Designing a minibinder against a universal stress protein

The target, a universal stress protein from Aquificota or possibly one domain of it: MELRRIVVCVDFSAITPKVLDWAGEEAKRFGAKVELVHVLEETMPRLAQEMLDLHTLYDKLKEVTVKKLDELKEEIEGKFGIEAETKILNGEPFDAILDYLEETKPDLVMVGAHGKKGVRRILLGSVSEKVARKSPVNVAIVKY

The starting binder, 65 residues long: MTLAELLAEAARISDSFEAYERDNGSTAFALESDDGRLVLYIRGEIDESSLALLDSYIRYFRENR

In silico complex, binder last:
Amino acid sequence: MELRRIVVCVDFSAITPKVLDWAGEEAKRFGAKVELVHVLEETMPRLAQEMLDLHTLYDKLKEVTVKKLDELKEEIEGKFGIEAETKILNGEPFDAILDYLEETKPDLVMVGAHGKKGVRRILLGSVSEKVARKSPVNVAIVKY
Amino acid sequence: MTLAELLAEAARISDSFEAYERDNGSTAFALESDDGRLVLYIRGEIDESSLALLDSYIRYFRENR
Repeated sequence: MELRRIVVCVDFSAITPKVLDWAGEEAKRFGAKVELVHVLEETMPRLAQEMLDLHTLYDKLKEVTVKKLDELKEEIEGKFGIEAETKILNGEPFDAILDYLEETKPDLVMVGAHGKKGVRRILLGSVSEKVARKSPVNVAIVKY
Repeated sequence: MTLAELLAEAARISDSFEAYERDNGSTAFALESDDGRLVLYIRGEIDESSLALLDSYIRYFRENR
């Protein structure tokens, strides 16, 4: 039985720490590498678009996101003694995640979700619900 | 444990074991922990990673009852 690569979708929400704990425990158990993935959406507030250079704003947002991901990476590497990497994708979250999973074919993708108990009680239309329906790889959903 | 044994044990300990058809036509299996905090969606083409996930689910269940 093997898990070698685990992709974790990070949205920096309240459930992110729980998703990371699950990923870290599984990675430690199987000697897997963890990849923390965040999708940077390209949609900007209209006012910001009109007042700022979009390239400058995206560069600053990306810089902040890289730092936040690196902090999480270091935290789980230290807590669980595992190897982790970070990746930023661009675009619409579901499409970007799905394309990435098709391209890289990890053994598992982990996502967080909000929802009541029940395998069919994940919030309808959420990224995690869509990933569960269409993912080419195994999915673990950590619910809050 | 074999695949059949892992699936049978996972189905025995889970109240929410279901088979379903994904949008791409493949069959998948869904498992939910008793506390409702973990849901696994396992592909119909079961491989070594699927076996590892089933084993992990069974261990989680036993440790968090």

The site centres on a target strand running from V139 to K143, which pairs with the binder's third strand through backbone hydrogen bonds. On one side, the binder's second helix lies against a patch that includes target M1, L3, W22, F30 and L108. On the other, its first two strands meet a basic loop spanning target K116 to R120.

Every structure and every effect on binding here is a computed estimate, presumably reasonable but never measured. Each step makes one or more replacements in the parent, the best design so far, and is judged against it. Residues belong to the binder unless marked as the target's.

Q: S50, in the second helix, hydrogen-bonds to target N138. What is your call on S50N: keep, cut, or indifferent?

A: Cut; predicted binding worsens. The variant cannot be placed reliably on the target, so its contacts are unknown. Asparagine can also form hydrogen bonds, but it may be too long for the spacing that serine fits.

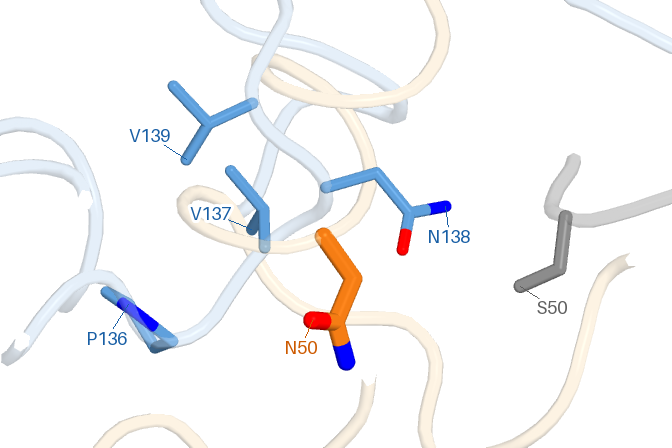
S50N is laid onto the parent's pose near target V137 and N138, with the old side chain gray, the new one orange and target residues blue. In every panel, a dashed line is a polar contact in that particular model; the text follows the consensus of the predictions, so the two can differ.

Q: I42, in the third strand, only grazes target N138. D55, in the second helix, rests against target M1 and forms a salt bridge with target R29. The claim is that I42Q with D55W binds better than the parent. Agree or disagree?

A: Disagree; it is predicted to bind worse. No dependable pose emerges. Tryptophan cannot supply the salt bridge, and glutamine may support the strand less well than isoleucine, so either could be responsible.

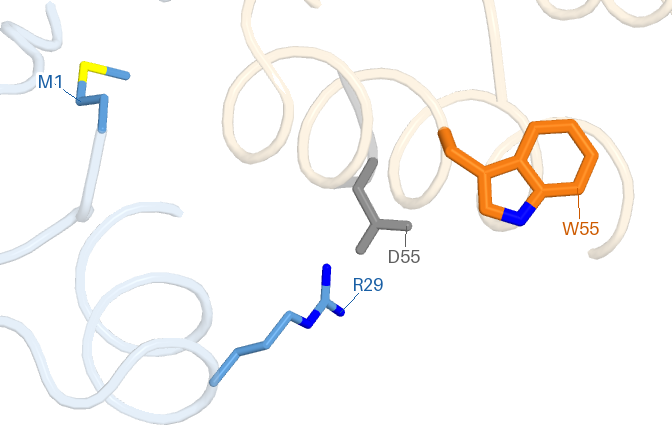
D55W is shown with target M1 and R29.

Q: L38, in the third strand, lies against target W22. Does L38A strengthen binding?

A: No, modelled binding gets weaker. The binder's position becomes uncertain. A lone methyl group probably cannot reach and cover the tryptophan ring as leucine does.

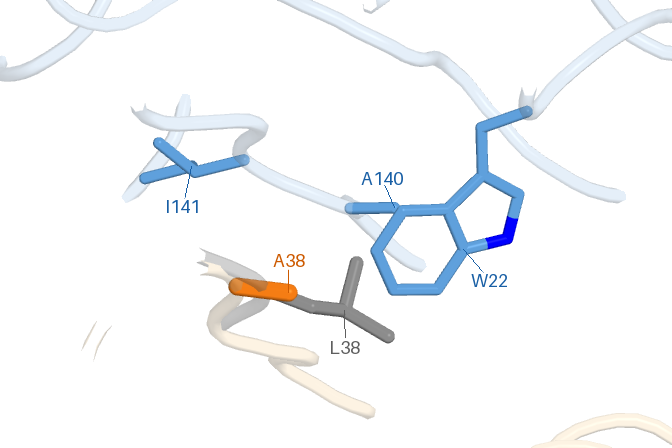
L38A is shown with target W22, A140 and I141.

Q: L31, in the second strand, brushes target V119, while L53, in the second helix, nestles among target L3, L108 and N138. Keep, cut, or indifferent on L31M with L53M?

A: Cut; computed binding worsens. There is no trustworthy pose to inspect. Flexible methionine may fill the space at position 53 less snugly than branched leucine, though L31M could contribute too.

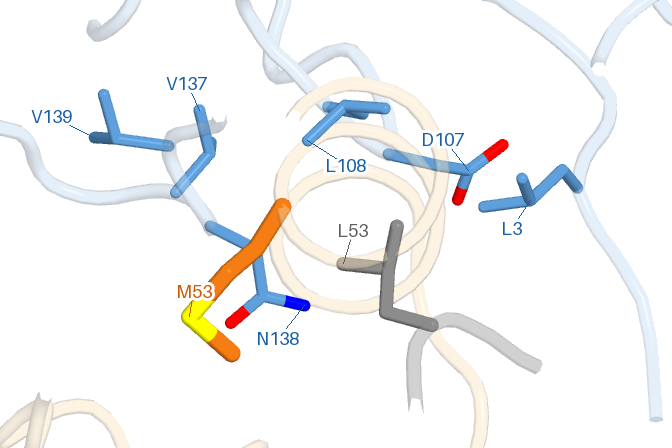
L53M is laid onto the parent's pose beside target L3, L108 and N138.

Q: E32, in the second strand, lies along target K117 and G118, hydrogen-bonds to the latter's backbone and forms a salt bridge with target K143. A52, in the second helix, touches target M1, L3 and F30. The claim is that E32W with A52W beats the parent. Agree or disagree?

A: Disagree; it is expected to bind worse. Its placement is unresolved. One tryptophan removes a well-paired charge and the other may crowd a spot that suits alanine, and these effects cannot be separated here.

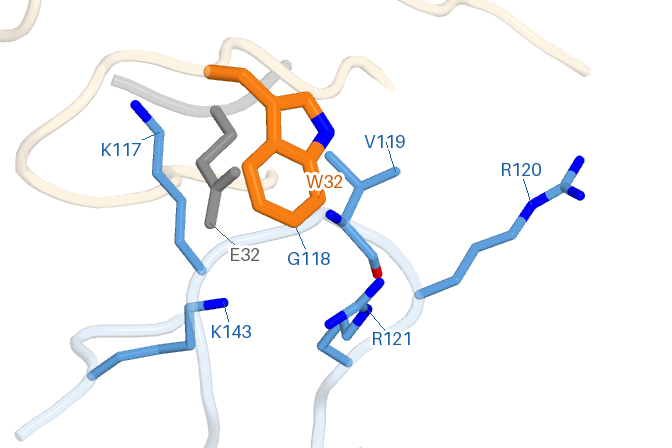
E32W is laid onto the parent's pose near target K117, G118 and K143.

Q: In the second helix, L51 touches target M1, and L53 touches target L3, L108 and N138. Does L51K with L53Q strengthen binding?

A: No, predicted binding weakens. The model settles on no reliable arrangement. Both replacements bring polar groups to a largely greasy surface, where shedding their water is probably costly.

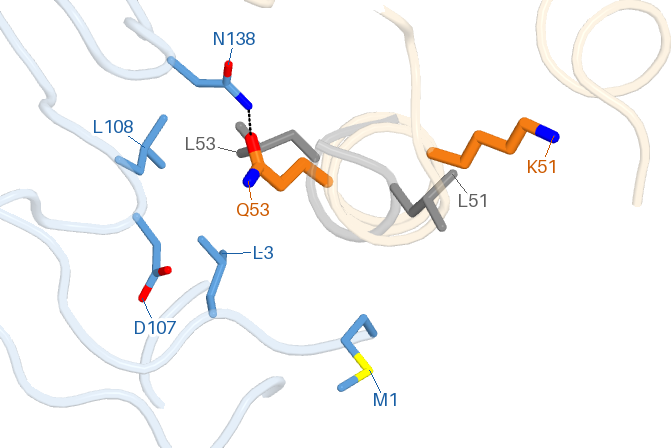
L51K and L53Q are shown with target M1, L3, L108 and N138.

Q: E18, in the first strand, contacts target V119 and forms a salt bridge with target R120. What is your call on E18I: keep, cut, or indifferent?

A: Cut; modelled binding worsens. The new contacts cannot be read with confidence. Isoleucine might suit the nearby valine, but apparently not enough to make up for the charge pair.

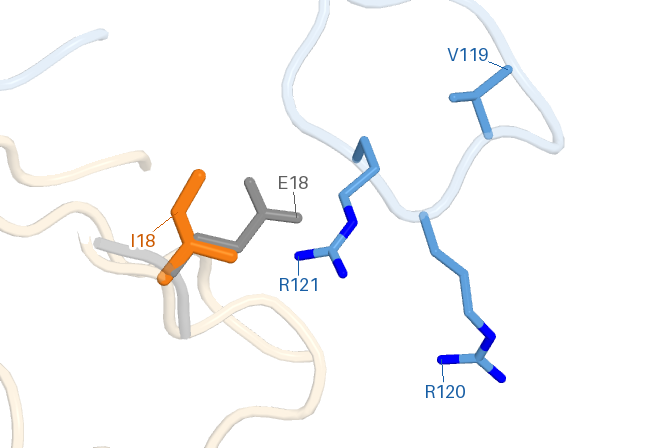
E18I is shown with target V119, R120 and R121.

Q: E32 engages target K117, G118 and K143, and L38 meets target W22. The claim is that E32A with L38M makes a better binder. Agree or disagree?

A: Disagree; it is computed to bind worse. The pose is again in doubt. Alanine cannot make glutamate's side-chain hydrogen bond or salt bridge, which is a plausible cause, but the methionine's share is unknown.

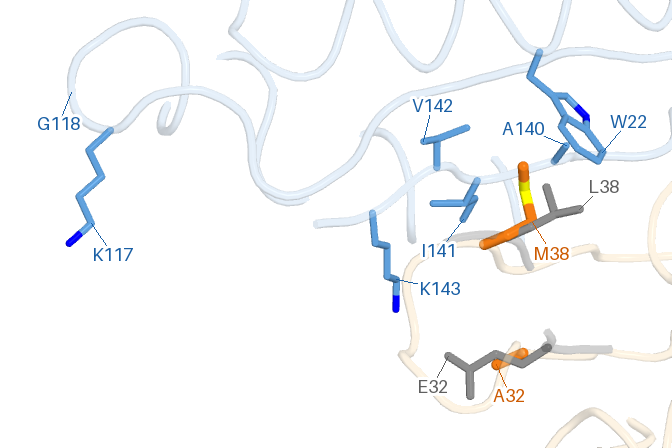
E32A and L38M are shown with target W22, K117, G118 and K143.

Q: S49, in the second helix, sits against target D107 and hydrogen-bonds to target N138. Does S49R strengthen binding?

A: No, predicted binding stays about the same, and the parent stands. R49 forms a salt bridge with target D107 and reaches target L3, but gives up the hydrogen bond. Elsewhere, R43 changes backbone partners on the target. Gains and losses seem to cancel.

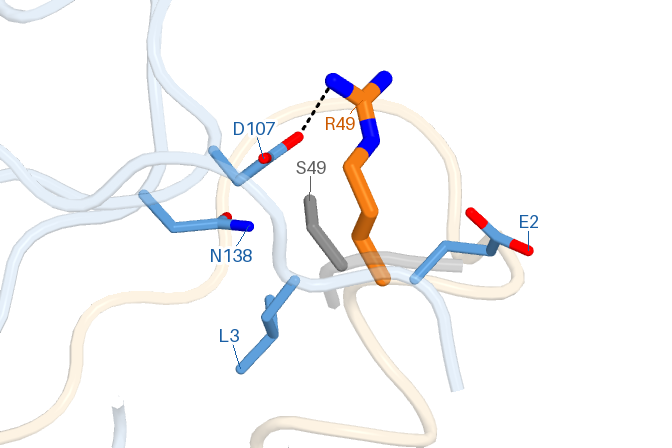
S49R is shown with target L3, D107 and N138.

Q: D23, in a loop, touches target K134, and L38 lies against target W22. Keep, cut, or indifferent on D23N with L38H?

A: Keep; predicted binding improves, and this becomes the parent. H38 retains contact with target W22, while N23 has no lasting partner. R43 moves a hydrogen bond from the backbone of target P136 to that of target A132. Histidine's flat ring may suit the tryptophan, but neither replacement is tested alone.

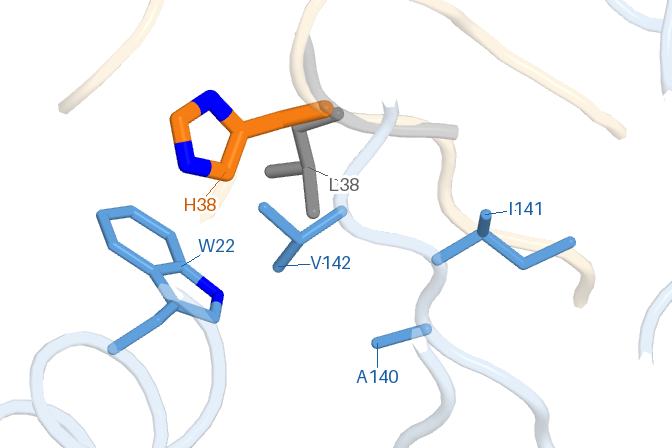
L38H is shown with target W22, A140 and V142.

Q: E32 still contacts target K117, G118 and K143. The claim is that E32I alone improves on the parent. Agree or disagree?

A: Disagree; it is modelled to bind worse. I32 makes no consistent contact. The salt bridge from E18 to target R120 also goes, as do the contact of A30 with target V119 and the backbone bond from D34 to target K117. This suggests that E32 holds the target's loop in place for its neighbours, which fits the poorer predictions for the tryptophan and alanine variants.

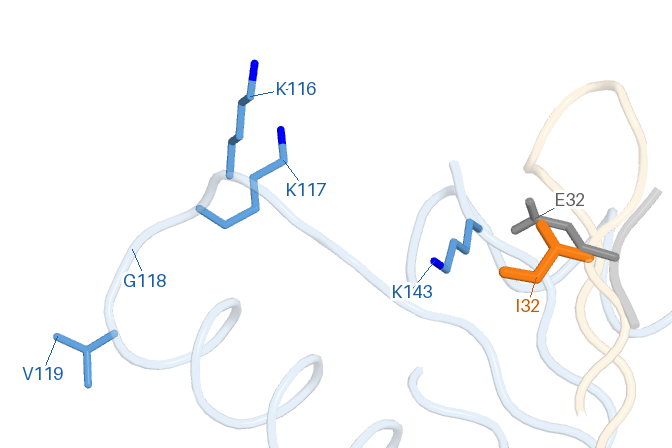
E32I is shown with target K117, G118, V119 and K143.

Q: In this parent, neither R22, in the first strand, nor N23 has a steady hold on the target. Does R22Q with N23D strengthen binding?

A: Yes, computed binding is far stronger, and both are carried forward. The restored D23 forms a salt bridge with target K134, while Q22 finds no regular partner. Removing a positive charge and adding a negative one probably both suit this basic stretch of the target, though their shares are unknown.

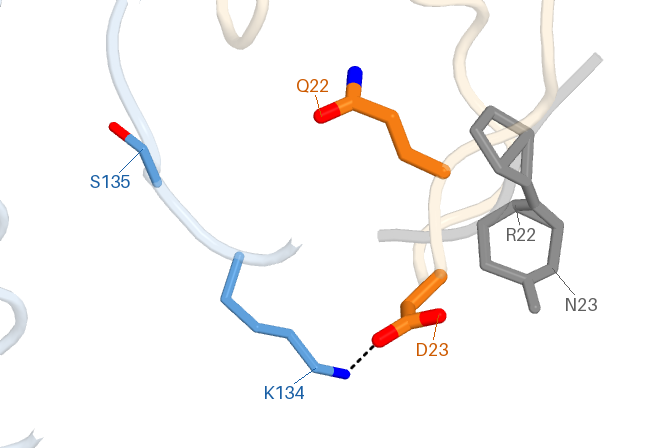
R22Q and N23D are shown with target K134 and S135.

Q: R43, in the loop after the third strand, hydrogen-bonds to the backbone of target R133 and S135, and through its own backbone to target N138. What is your call on R43N: keep, cut, or indifferent?

A: Cut; expected binding worsens. N43 bonds to the backbone of target S135 and V137 and keeps the link to target N138. However, the binder shifts, losing the salt bridge from D23 to target K134 and the contacts of E18 and A30 with target V119. Arginine's reach may let it bond without pulling the binder away from those partners.

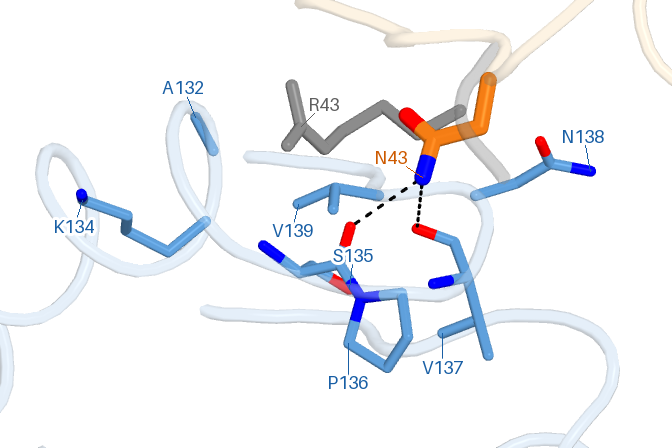
R43N is shown with target S135, V137 and N138.

Q: Y60, in the second helix, leans on target W22. The claim is that Y60F binds better than the parent. Agree or disagree?

A: Disagree; it is predicted to bind far worse. F60 has no persistent contact, H38 loses target V142, and V39 loses target V119. The hydroxyl may help position the ring, but it has no evident hydrogen bond to the target in the parent, so the contacts do not explain so large a drop.

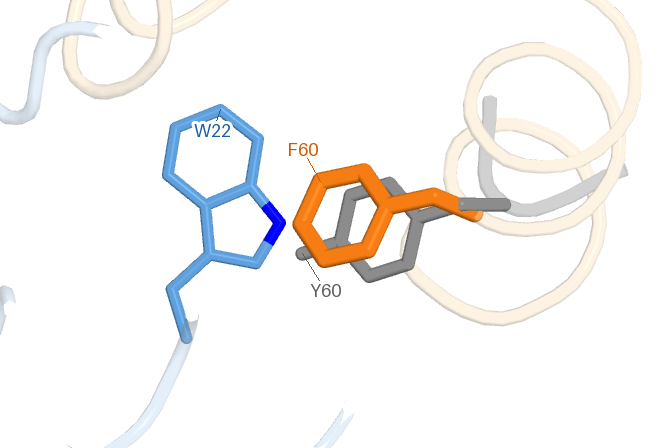
Y60F is shown with target W22.

Q: V39, in the third strand, touches target V119, I141 and K143 and pairs backbone to backbone with target I141. Does V39E strengthen binding?

A: Yes, modelled binding strengthens, giving a new parent. E39 keeps the strand pairing and adds a salt bridge with target K143. The binder shifts, so that D35 gains a salt bridge with target K18 while D23 loses its own with target K134. Matching the lysine beside position 39 with an acid probably helps, although the rearrangement may also matter.

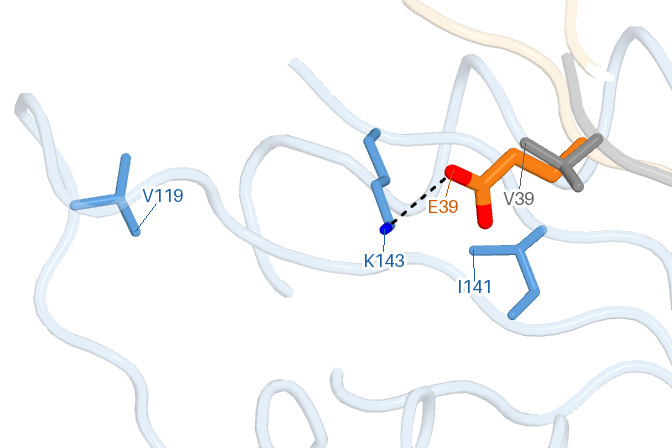
V39E is shown with target V119, I141 and K143.

Q: E39 pairs with the backbone of target I141 and lies along target K143 in a salt bridge. S49 now touches target E2. Keep, cut, or indifferent on E39D with S49K?

A: Cut; computed binding worsens. D39 keeps the backbone bond and salt bridge but no longer nestles against the lysine, while K49 forms a salt bridge with target D107. Since arginine at position 49 makes little difference in an earlier parent, the shorter acid is the likelier cause, though this step does not isolate it.

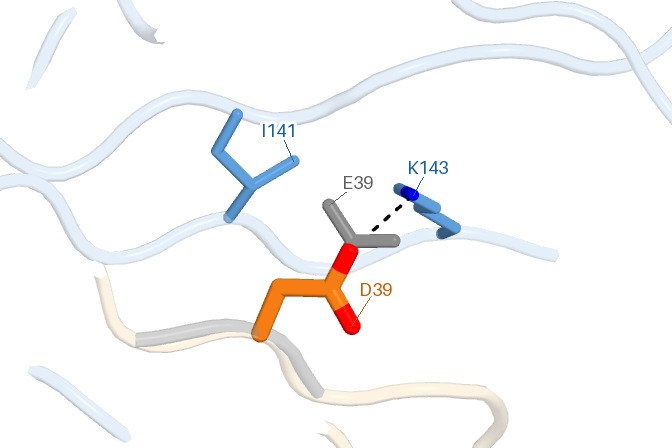
E39D is shown with target I141 and K143.

Q: Y41, in the third strand, contacts target A132, V139 and I141 and shares a backbone hydrogen bond with target V139. The claim is that Y41H beats the parent. Agree or disagree?

A: Agree; it is predicted to bind better and becomes the parent. H41 keeps its contact and backbone bond with target V139 and now touches target R120. As the binder moves, D15 forms a salt bridge with target K117 and S16 bonds to the backbone of target V119, while D35 lets go of target K18. The smaller ring may allow the basic loop to settle against the binder's first strand.

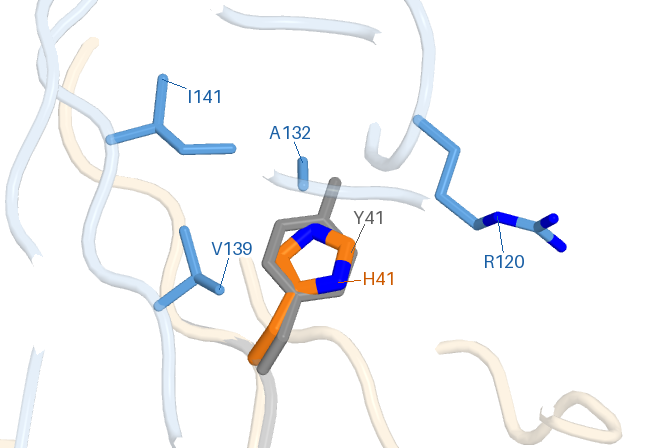
Y41H is shown with target R120, A132, V139 and I141.

Q: R43 bonds to the backbone of target R133 and S135, touches target V139 and links through its own backbone to target N138. S49 rests against target D107. Does R43N with S49L strengthen binding?

A: No, predicted binding gets far weaker. N43 bonds to the backbone of target P136 and touches target V137, while L49 meets target L3. The pose shifts, and D15 and S16 lose their bonds to the basic loop. R43N is unfavorable alone in an earlier parent, so it probably contributes, but S49L may add to the loss.

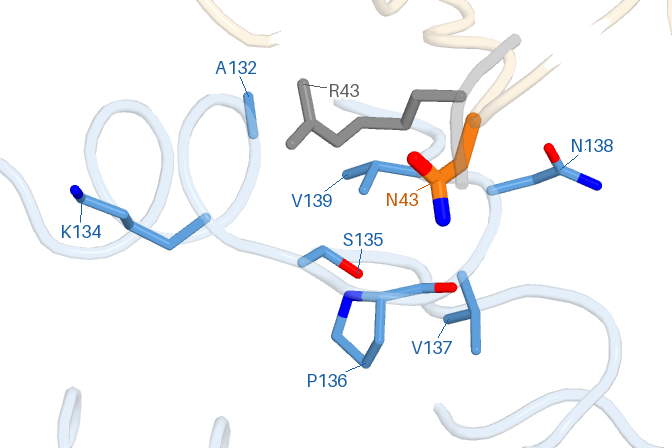
R43N is shown with target S135, P136, V137 and N138.

The best design overall carries R22Q, L38H, V39E and Y41H, with position 23 back at its original aspartate. It is predicted to bind far better than the start, and its interface is modelled with confidence.

Its sequence: MTLAELLAEAARISDSFEAYEQDNGSTAFALESDDGRHELHIRGEIDESSLALLDSYIRYFRENR

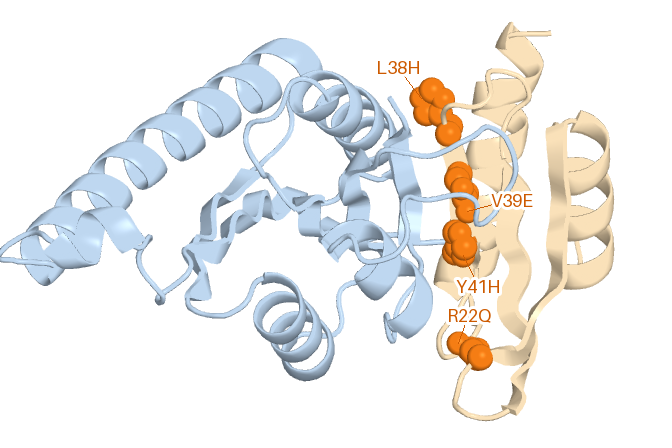
The whole final complex is shown with the target pale blue, the binder pale orange and the side chains that differ from the start as orange spheres.

The predictions favor a binder that pairs its third strand with target V139 to K143 and offers acids to the surrounding basic residues. Glutamates at 32 and 39 meet target K143, E18 meets target R120, D15 meets target K117, and D23 meets target K134. Histidine is preferred to tyrosine at 41, and a long arginine at 43 reaches the target's backbone. Position 38 appears to need enough bulk to touch target W22, which histidine supplies in the best design.

Along the second helix, the favored designs keep serine at 50, a small residue at 52, leucine at 53 and tyrosine at 60, although the evidence for 52 and 53 comes only from paired replacements. The predictions argue against removing the acids at 18 and 32, trimming 38 to alanine, shortening 43 to asparagine or dropping the hydroxyl at 60, and more tentatively against shortening the acid at 39. A salt bridge from position 49 brings no evident gain, so a new contact is best weighed against whatever the interface gives up to make it.